The target is a bacterial NifB/NifX family molybdenum-iron cluster-binding protein, or possibly one domain of it. Its site combines a short helix, neighboring glycine-rich loops and a histidine-rich tail, and the design that faces it is a helical minibinder of 92 residues. All structures and binding effects described here are computed, and none is an experimental measurement.

Target sequence: MTIASTFDKETGDVFQHFGRTETFRIYTVEDGKITDKHDVSAAETGGHAALAPFLKEHGVSALIAGGIGGGARAALSSYGIALYPGVSGNADKAAEALANGTLIYDENATCHHHDGEHSCHHHGEGDGCHHSC

Starting binder sequence: SNMTQAERDLDVLEYNYDLFMFYGLTPDEFYERMKRRVKLDDPEFKRLLDRLYELMRELTSGRAEEPIAKLEELERVYQQMREILKEEVRRQ

Here is the predicted structure of the unmutated complex.
């Protein structure tokens, strides 16, 4: 079985915004244990729904994530990727917990758009649209 | 701001599509915002918006037939809407 987590390279944590994820950590699971891990860059994926087929091409059958929107959920489901949302903290520990069936996740976790959405306008400035799940 | 109306309409589309895809905006909220905030009066754009909304609802319902094909259509419809607004930006 192959698990992915959104991955924050600076902290080692599950990265909280699925759509802004630049790195996934890919875990191989055998007999409920992590036997391998490696990072893949998603920086070259093109467009909003490209992340789900990208993960599928890497053999991913399950994804650990923080906040995630309805469109991305639908795309993951369409490609047969099981979603474990609402996860925070160390990504490796989360993957181990998923592998042994003890992961705590929130099936209904979303990012509330109005909590941090006020003025994410693209005027040629890429700054200011921060996640706030 | 120094933005033209066409530039504002394009920003509204792109921003709210991202919110639907990645940040939890529902299809109904997306549609309501588009109807209220996009000023372009273009029949083709309005038909594409209605189709985009239908696809969003089907895909998020969990009951869509041929969901990969519908996801591909969603992306095509979105890009067609962007192209209409980009052409309008060039005119303004």
């Amino acid at each position: 079985m192959t698990i992915a987590s959104t991955f924050d390279k600076e902290t080692g944590d599950v990265f909280q915004h699925f759509g802004r994820t630049e790195t996934f950590r890919i875990y191989t699971v055998e007999d409920g244990k992590i036997t391998d891990k490696h990072d893949v860059s998603a920086a070259e994926t093109g467009g909003h729904a490209a992340l789900a087929p990208f993960l599928k091409e890497h053999g991913v059958s399950a994804l650990i994530a923080g906040g995630i929107g309805g469109g991305a959920r639908a795309a993951l489901s369409s490609y047969g990727i099981a979603l474990y949302p609402g996860v925070s903290g160390n990504a490796d520990k989360a993957a181990e917990a998923l592998a042994n069936g003890t992961l705590i996740y929130d099936e209904n976790a979303t990012c509330h758009h109005h909590d941090g959405e006020h003025s994410c306008h693209h005027h040629g400035e890429g700054d200011g649209c921060h996640h706030s799940c | 701001s120094n933005m033209t109306q066409a530039e504002r309409d394009l920003d509204v589309l792109e921003y709210n599509y991202d919110l639907f895809m990645f940040y939890g905006l529902t299809p109904d909220e997306f549609y309501e915002r588009m109807k209220r905030r996009v000023k372009l009066d273009d029949p083709e754009f309005k038909r594409l918006l209605d189709r985009l909304y239908e696809l969003m609802r089907e895909l998020t319902s969990g009951r869509a037939e041929e969901p990969i094909a519908k996801l591909e259509e969603l992306e095509r419809v979105y890009q067609q809407m962007r192209e209409i607004l980009k052409e309008e930006v060039r005119r303004q």

At the start, the binder's first helix lies against the target's loops around F18, H48 and G69 and the beginning of the target helix at G71. The binder's fourth helix meets target A49, A75, S78 and Y79. Each design makes one substitution in the best design so far.

With E75D, the binder's hold on the target is predicted to be essentially unchanged. In the fourth helix, E75 packs on target A49 and hydrogen bonds to its backbone. The shorter aspartate keeps the packing but loses the bond, while binder M21 leaves target H48 and binder L71 leaves A49. These contacts appear to contribute little here, and the starting design stays in place.

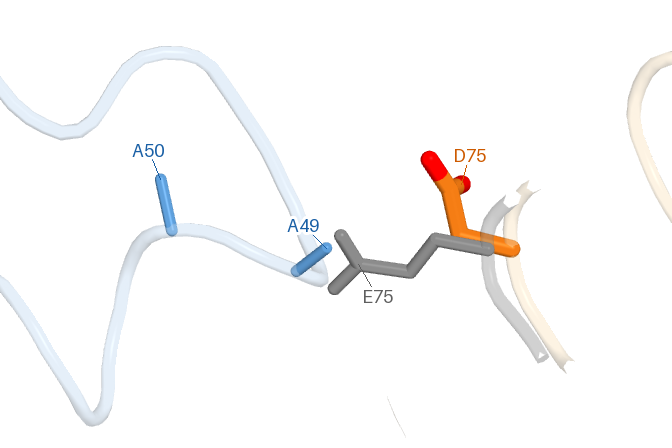
E75D beside target A49 and A50, with the old side chain in gray, the new one in orange and target residues in blue. The close-ups each come from a single predicted structure, whose polar contacts are dashed; the text follows the consensus of the predictions, so the two can differ.

The M21W variant seems, in the model, to bind far more strongly than the starting design. M21, in the first helix, packs on target H48, A49 and G71 and makes a backbone hydrogen bond with A72. Tryptophan keeps all of this and extends the packing to target A72 and A75. The pose shifts, binder F20 gains packing and a backbone bond with target G70, and binder L71 leaves A49. Glycine and alanine leave room at a protein surface, and a broad ring probably covers that space better than a slender methionine. M21W is carried forward.

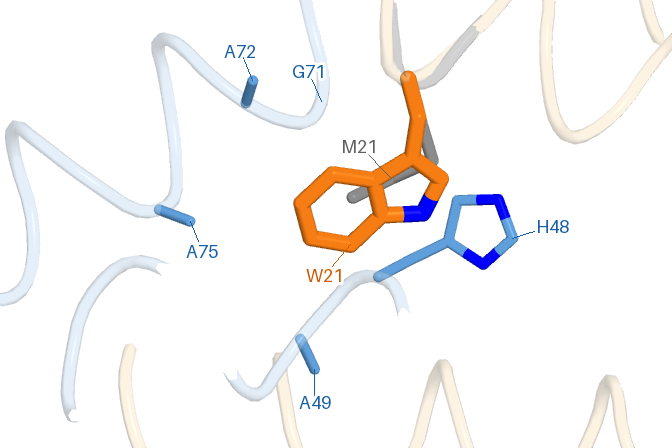
M21W among target H48, A49, G71, A72 and A75.

Introducing F22H is predicted to lower binding. At the end of the first helix, F22 packs on target F18, G19, H48 and A72. Histidine keeps G19, H48 and the backbone bond to target G69 but loses F18 and A72, although binder Y23 picks up target H131. A smaller, more polar ring is probably a poorer partner for those nonpolar side chains, so F22 stays.

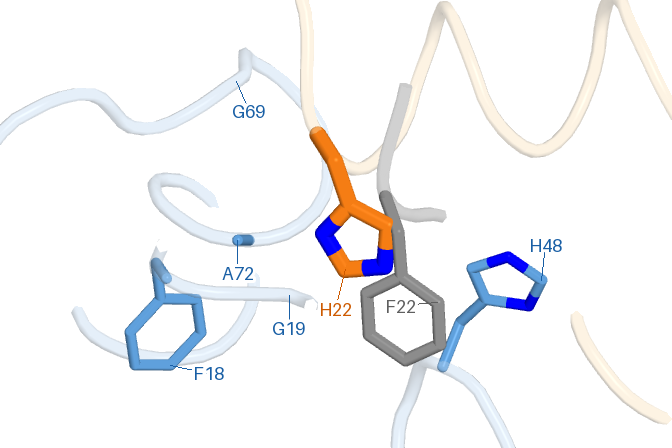
F22H near target F18, G19, H48, G69 and A72.

Judged against the best design so far, the W21N variant's predicted hold is far looser. Where tryptophan spans target H48, A49 and the start of the target helix, asparagine yields no reliable pose, so its contacts cannot be described. A short polar side chain presumably cannot cover this largely nonpolar patch, and W21 is kept.

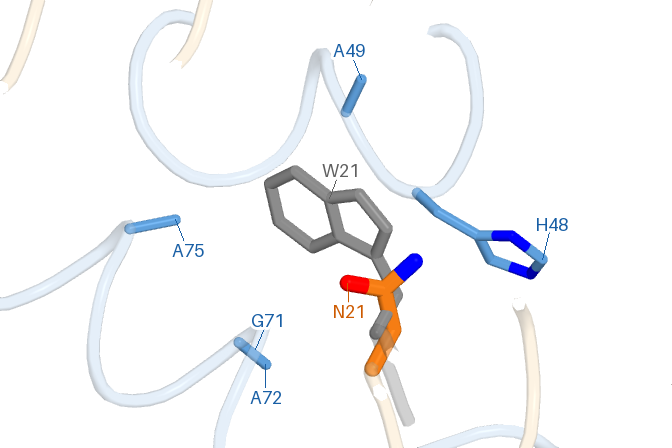
W21N with target H48, A49, G71, A72 and A75.

As long as E75L is included, the binder is expected to fall far short of the best design so far. Binder E75 now only grazes target H48 and A49. Leucine packs on A49, but the pose shifts: binder F20 loses its packing and backbone bond with target G70, while binder Y23 gains H113 and binder L71 regains A49. These exchanges do not clearly explain so large a drop. Since aspartate was tolerated in the starting design, the position may prefer an acidic or polar side chain. E75 stays.

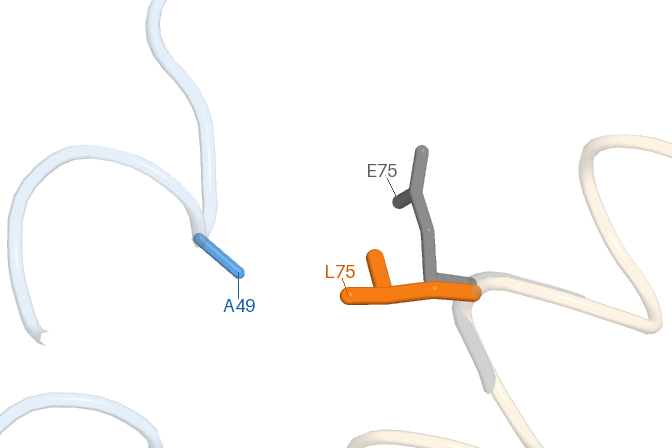
E75L beside target A49, with the old binder laid onto the new pose.

With R33L, the binder is expected to bind about as tightly as before. R33, in the second helix, merely brushes target H114, and leucine makes no lasting contact with the target. The pose shifts, but there seems to be little interaction to lose, and the substitution is not adopted.

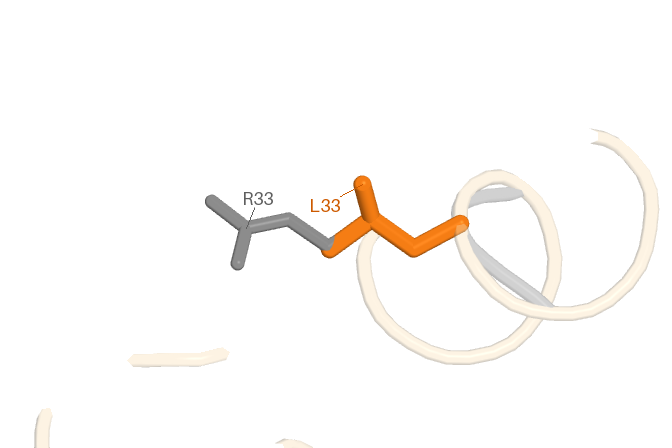
R33L, with the old binder laid onto the new pose and no target residue close enough to be drawn.

With E29Q, the predicted hold is again about the same. E29 also sits in the second helix and only skims target H114, while glutamine finds no steady partner. Removing the charge while keeping the shape appears to matter little at this edge of the interface. E29 remains.

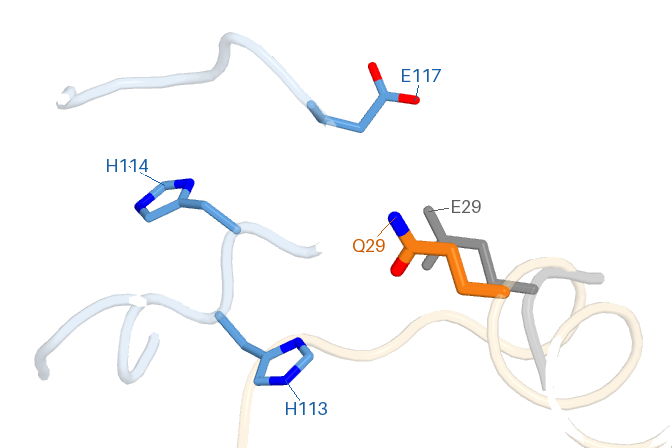
E29Q near target H113, H114 and E117.

The F22S variant seems, by prediction, to bind less strongly than the best design so far. Serine gives up the phenyl ring's packing on target F18, G19, H48 and A72 and the backbone bond to G69, leaving only glancing contacts with nearby residues. Binder Y17 also loses target H48, though binder Y23 gains target R20. Together with the histidine result, this suggests that position 22 needs nonpolar bulk that reaches target F18 and A72. F22 is retained.

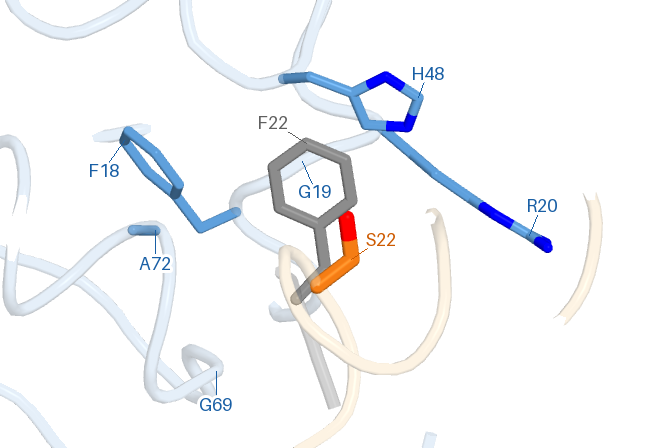
F22S near target F18, G19, R20, H48, G69 and A72.

Introducing D18F is predicted to leave binding largely intact. Binder D18, in the first helix, hydrogen bonds to target H48, whereas phenylalanine only brushes target G19. The bond appears dispensable, perhaps because water can satisfy the same polar groups, and the new ring finds little to pack against. D18 stays.

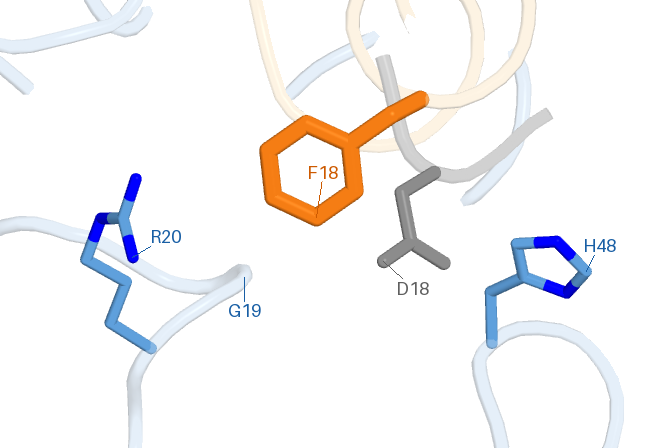
D18F near target G19, R20 and H48.

Judged against the best design so far, the L71W variant's modelled hold is far firmer. From the fourth helix, binder L71 packs only on target A75. Tryptophan lies along target G71, A74 and A75 and hydrogen bonds to target S78. Indole offers both a flat nonpolar face and an NH donor, which plausibly suits a stretch of small residues with a serine at its edge. Binder F20 loses its contacts with target G70, so those are evidently not required for strong predicted binding. L71W is carried forward alongside M21W.

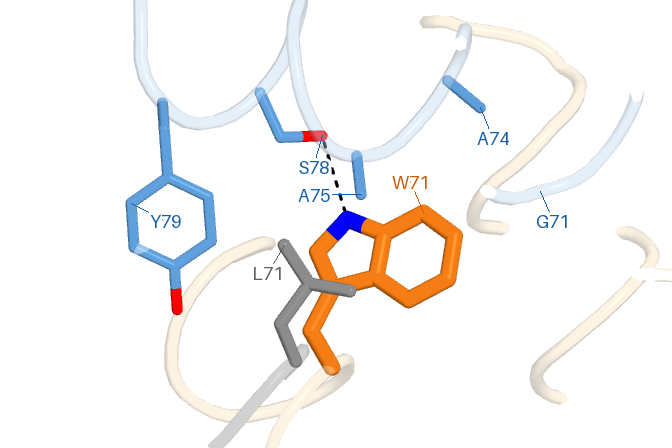
L71W beside target G71, A74, A75, S78 and Y79.

With L19T included, the binder is expected to track the best design so far closely. Leucine and threonine both pack on target H113 from the first helix. The pose shifts, with binder F22 gaining target L51 and binder Y23 replacing binder L25 against H113. The tail seems to accept more than one packing arrangement, and L19 is left in place.

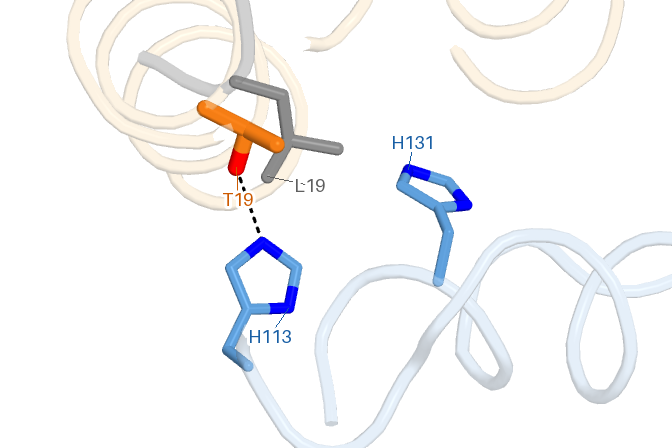
L19T near target H113 and H131.

With V12I, the binder is expected to bind just about as tightly. V12, earlier in the first helix, has no steady target contact, and the slightly longer isoleucine reaches target H121. This peripheral contact probably buries too little surface to matter, so V12 remains.

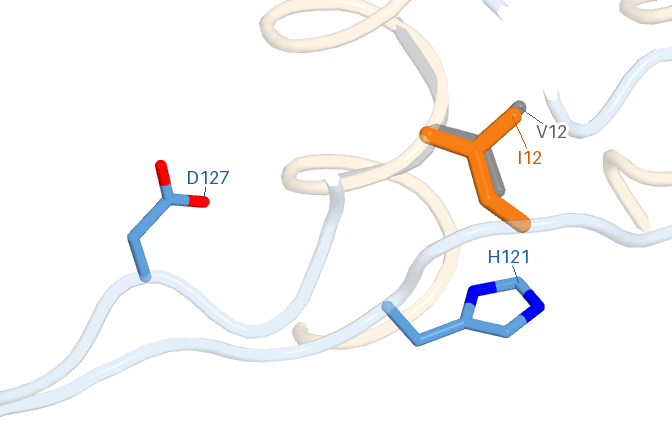
V12I near target H121 and D127.

With W21L, the predicted hold loosens sharply. Leucine still packs on target H48 and A49 and keeps the backbone bond with A72. It loses the packing on target G71, A72 and A75, along with the backbone bond that W21 now makes with G71. Binder Y17, F20 and E75 also lose their packing on target H48, G71 and A49, respectively. Methionine, asparagine and leucine all fare much worse than tryptophan, which suggests that the ring's breadth matters beyond hydrophobicity alone. W21 stays.

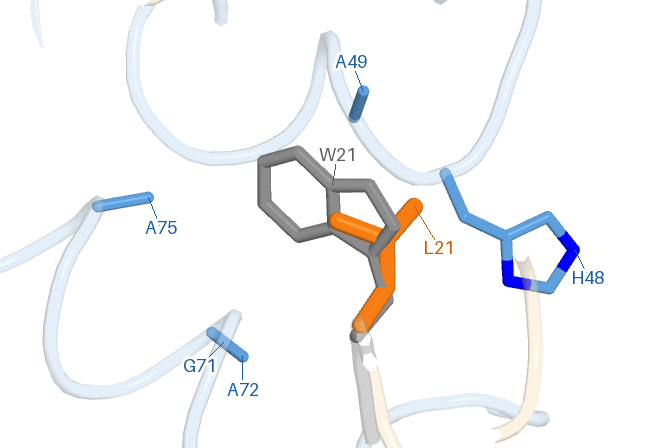
W21L among target H48, A49, G71, A72 and A75.

The F20W variant appears, in the computation, to bind less strongly than the best design so far. In the first helix, both rings pack on target G71, and the backbone bond to that glycine persists. Binder L25 loses target H113, but it does so at no predicted cost with L19T, so the contacts leave the decline unexplained. The larger ring may simply fit less well, and F20 is kept.

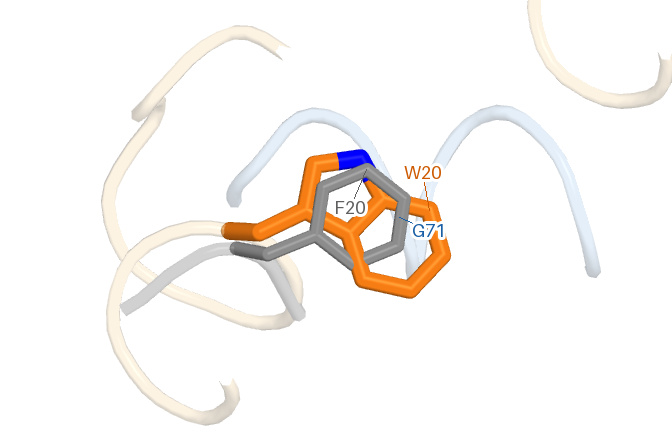
F20W beside target G71.

Introducing F20Q is predicted to lower binding greatly. Glutamine preserves the backbone bond with target G71 but no longer packs on it, while binder F22 loses target A72 and binder L25 loses H113. Glycine exposes its backbone to a flat ring, and a flexible polar side chain probably covers it poorly. That would explain why tryptophan, which keeps the packing, costs less. F20 stays.

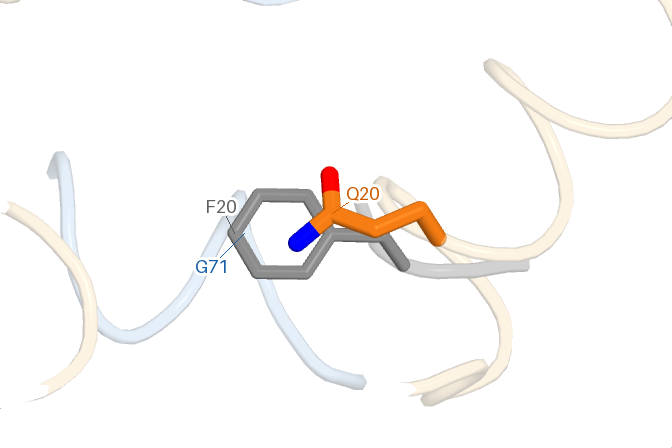
F20Q beside target G71.

Judged against the best design so far, the R33S variant's predicted hold is neither appreciably firmer nor looser. Binder R33 now forms a salt bridge with target D115, which the short, neutral serine cannot replace. Binder F22 gains target L51, and binder L25 loses H113. The salt bridge seems to contribute little, possibly because it is exposed to water, and R33S is not adopted.

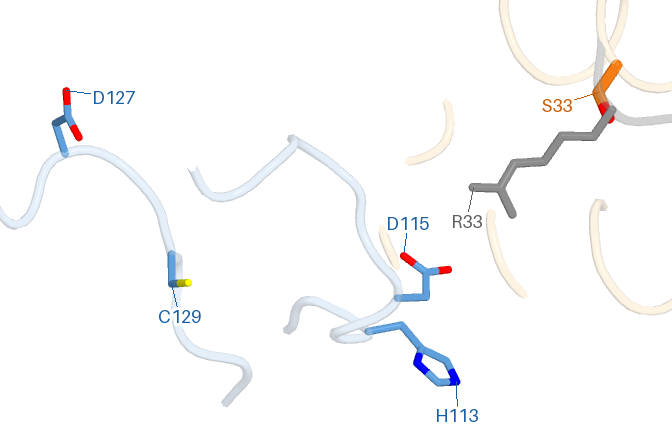
R33S near target H113, D115, D127 and C129.

The best design overall carries M21W and L71W. It has a confidently modelled interface and is predicted to bind far more strongly than the starting design.

Final binder sequence: SNMTQAERDLDVLEYNYDLFWFYGLTPDEFYERMKRRVKLDDPEFKRLLDRLYELMRELTSGRAEEPIAKWEELERVYQQMREILKEEVRRQ

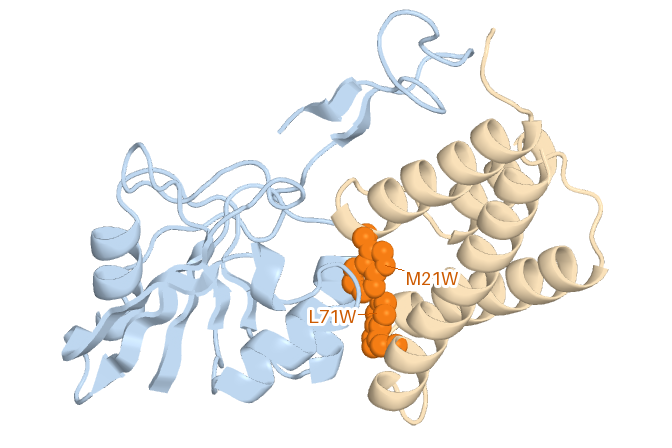
The final complex, with the target in pale blue, the binder in pale orange and the side chains that differ from the start as orange spheres.

The predictions favor a binder that covers the target's glycine- and alanine-rich surface with aromatic rings, with binder positions 20, 21, 22 and 71 carrying the interface. Position 21 favors tryptophan, spanning target H48, A49, G71, A72 and A75. Position 71 also favors tryptophan, lying along the target helix and bonding to S78. Phenylalanine is the best residue tried at position 20, against target G71, and at position 22, against target F18, G19, H48 and A72.

The predictions argue against smaller or more polar side chains at binder positions 20 to 22, against tryptophan at 20, and against leucine at 75, where an acidic residue is the safer choice. Binder positions 12, 18, 19, 29 and 33 tolerate the substitutions tried, and adding or removing an isolated contact with the target's histidine-rich tail makes little difference to predicted binding.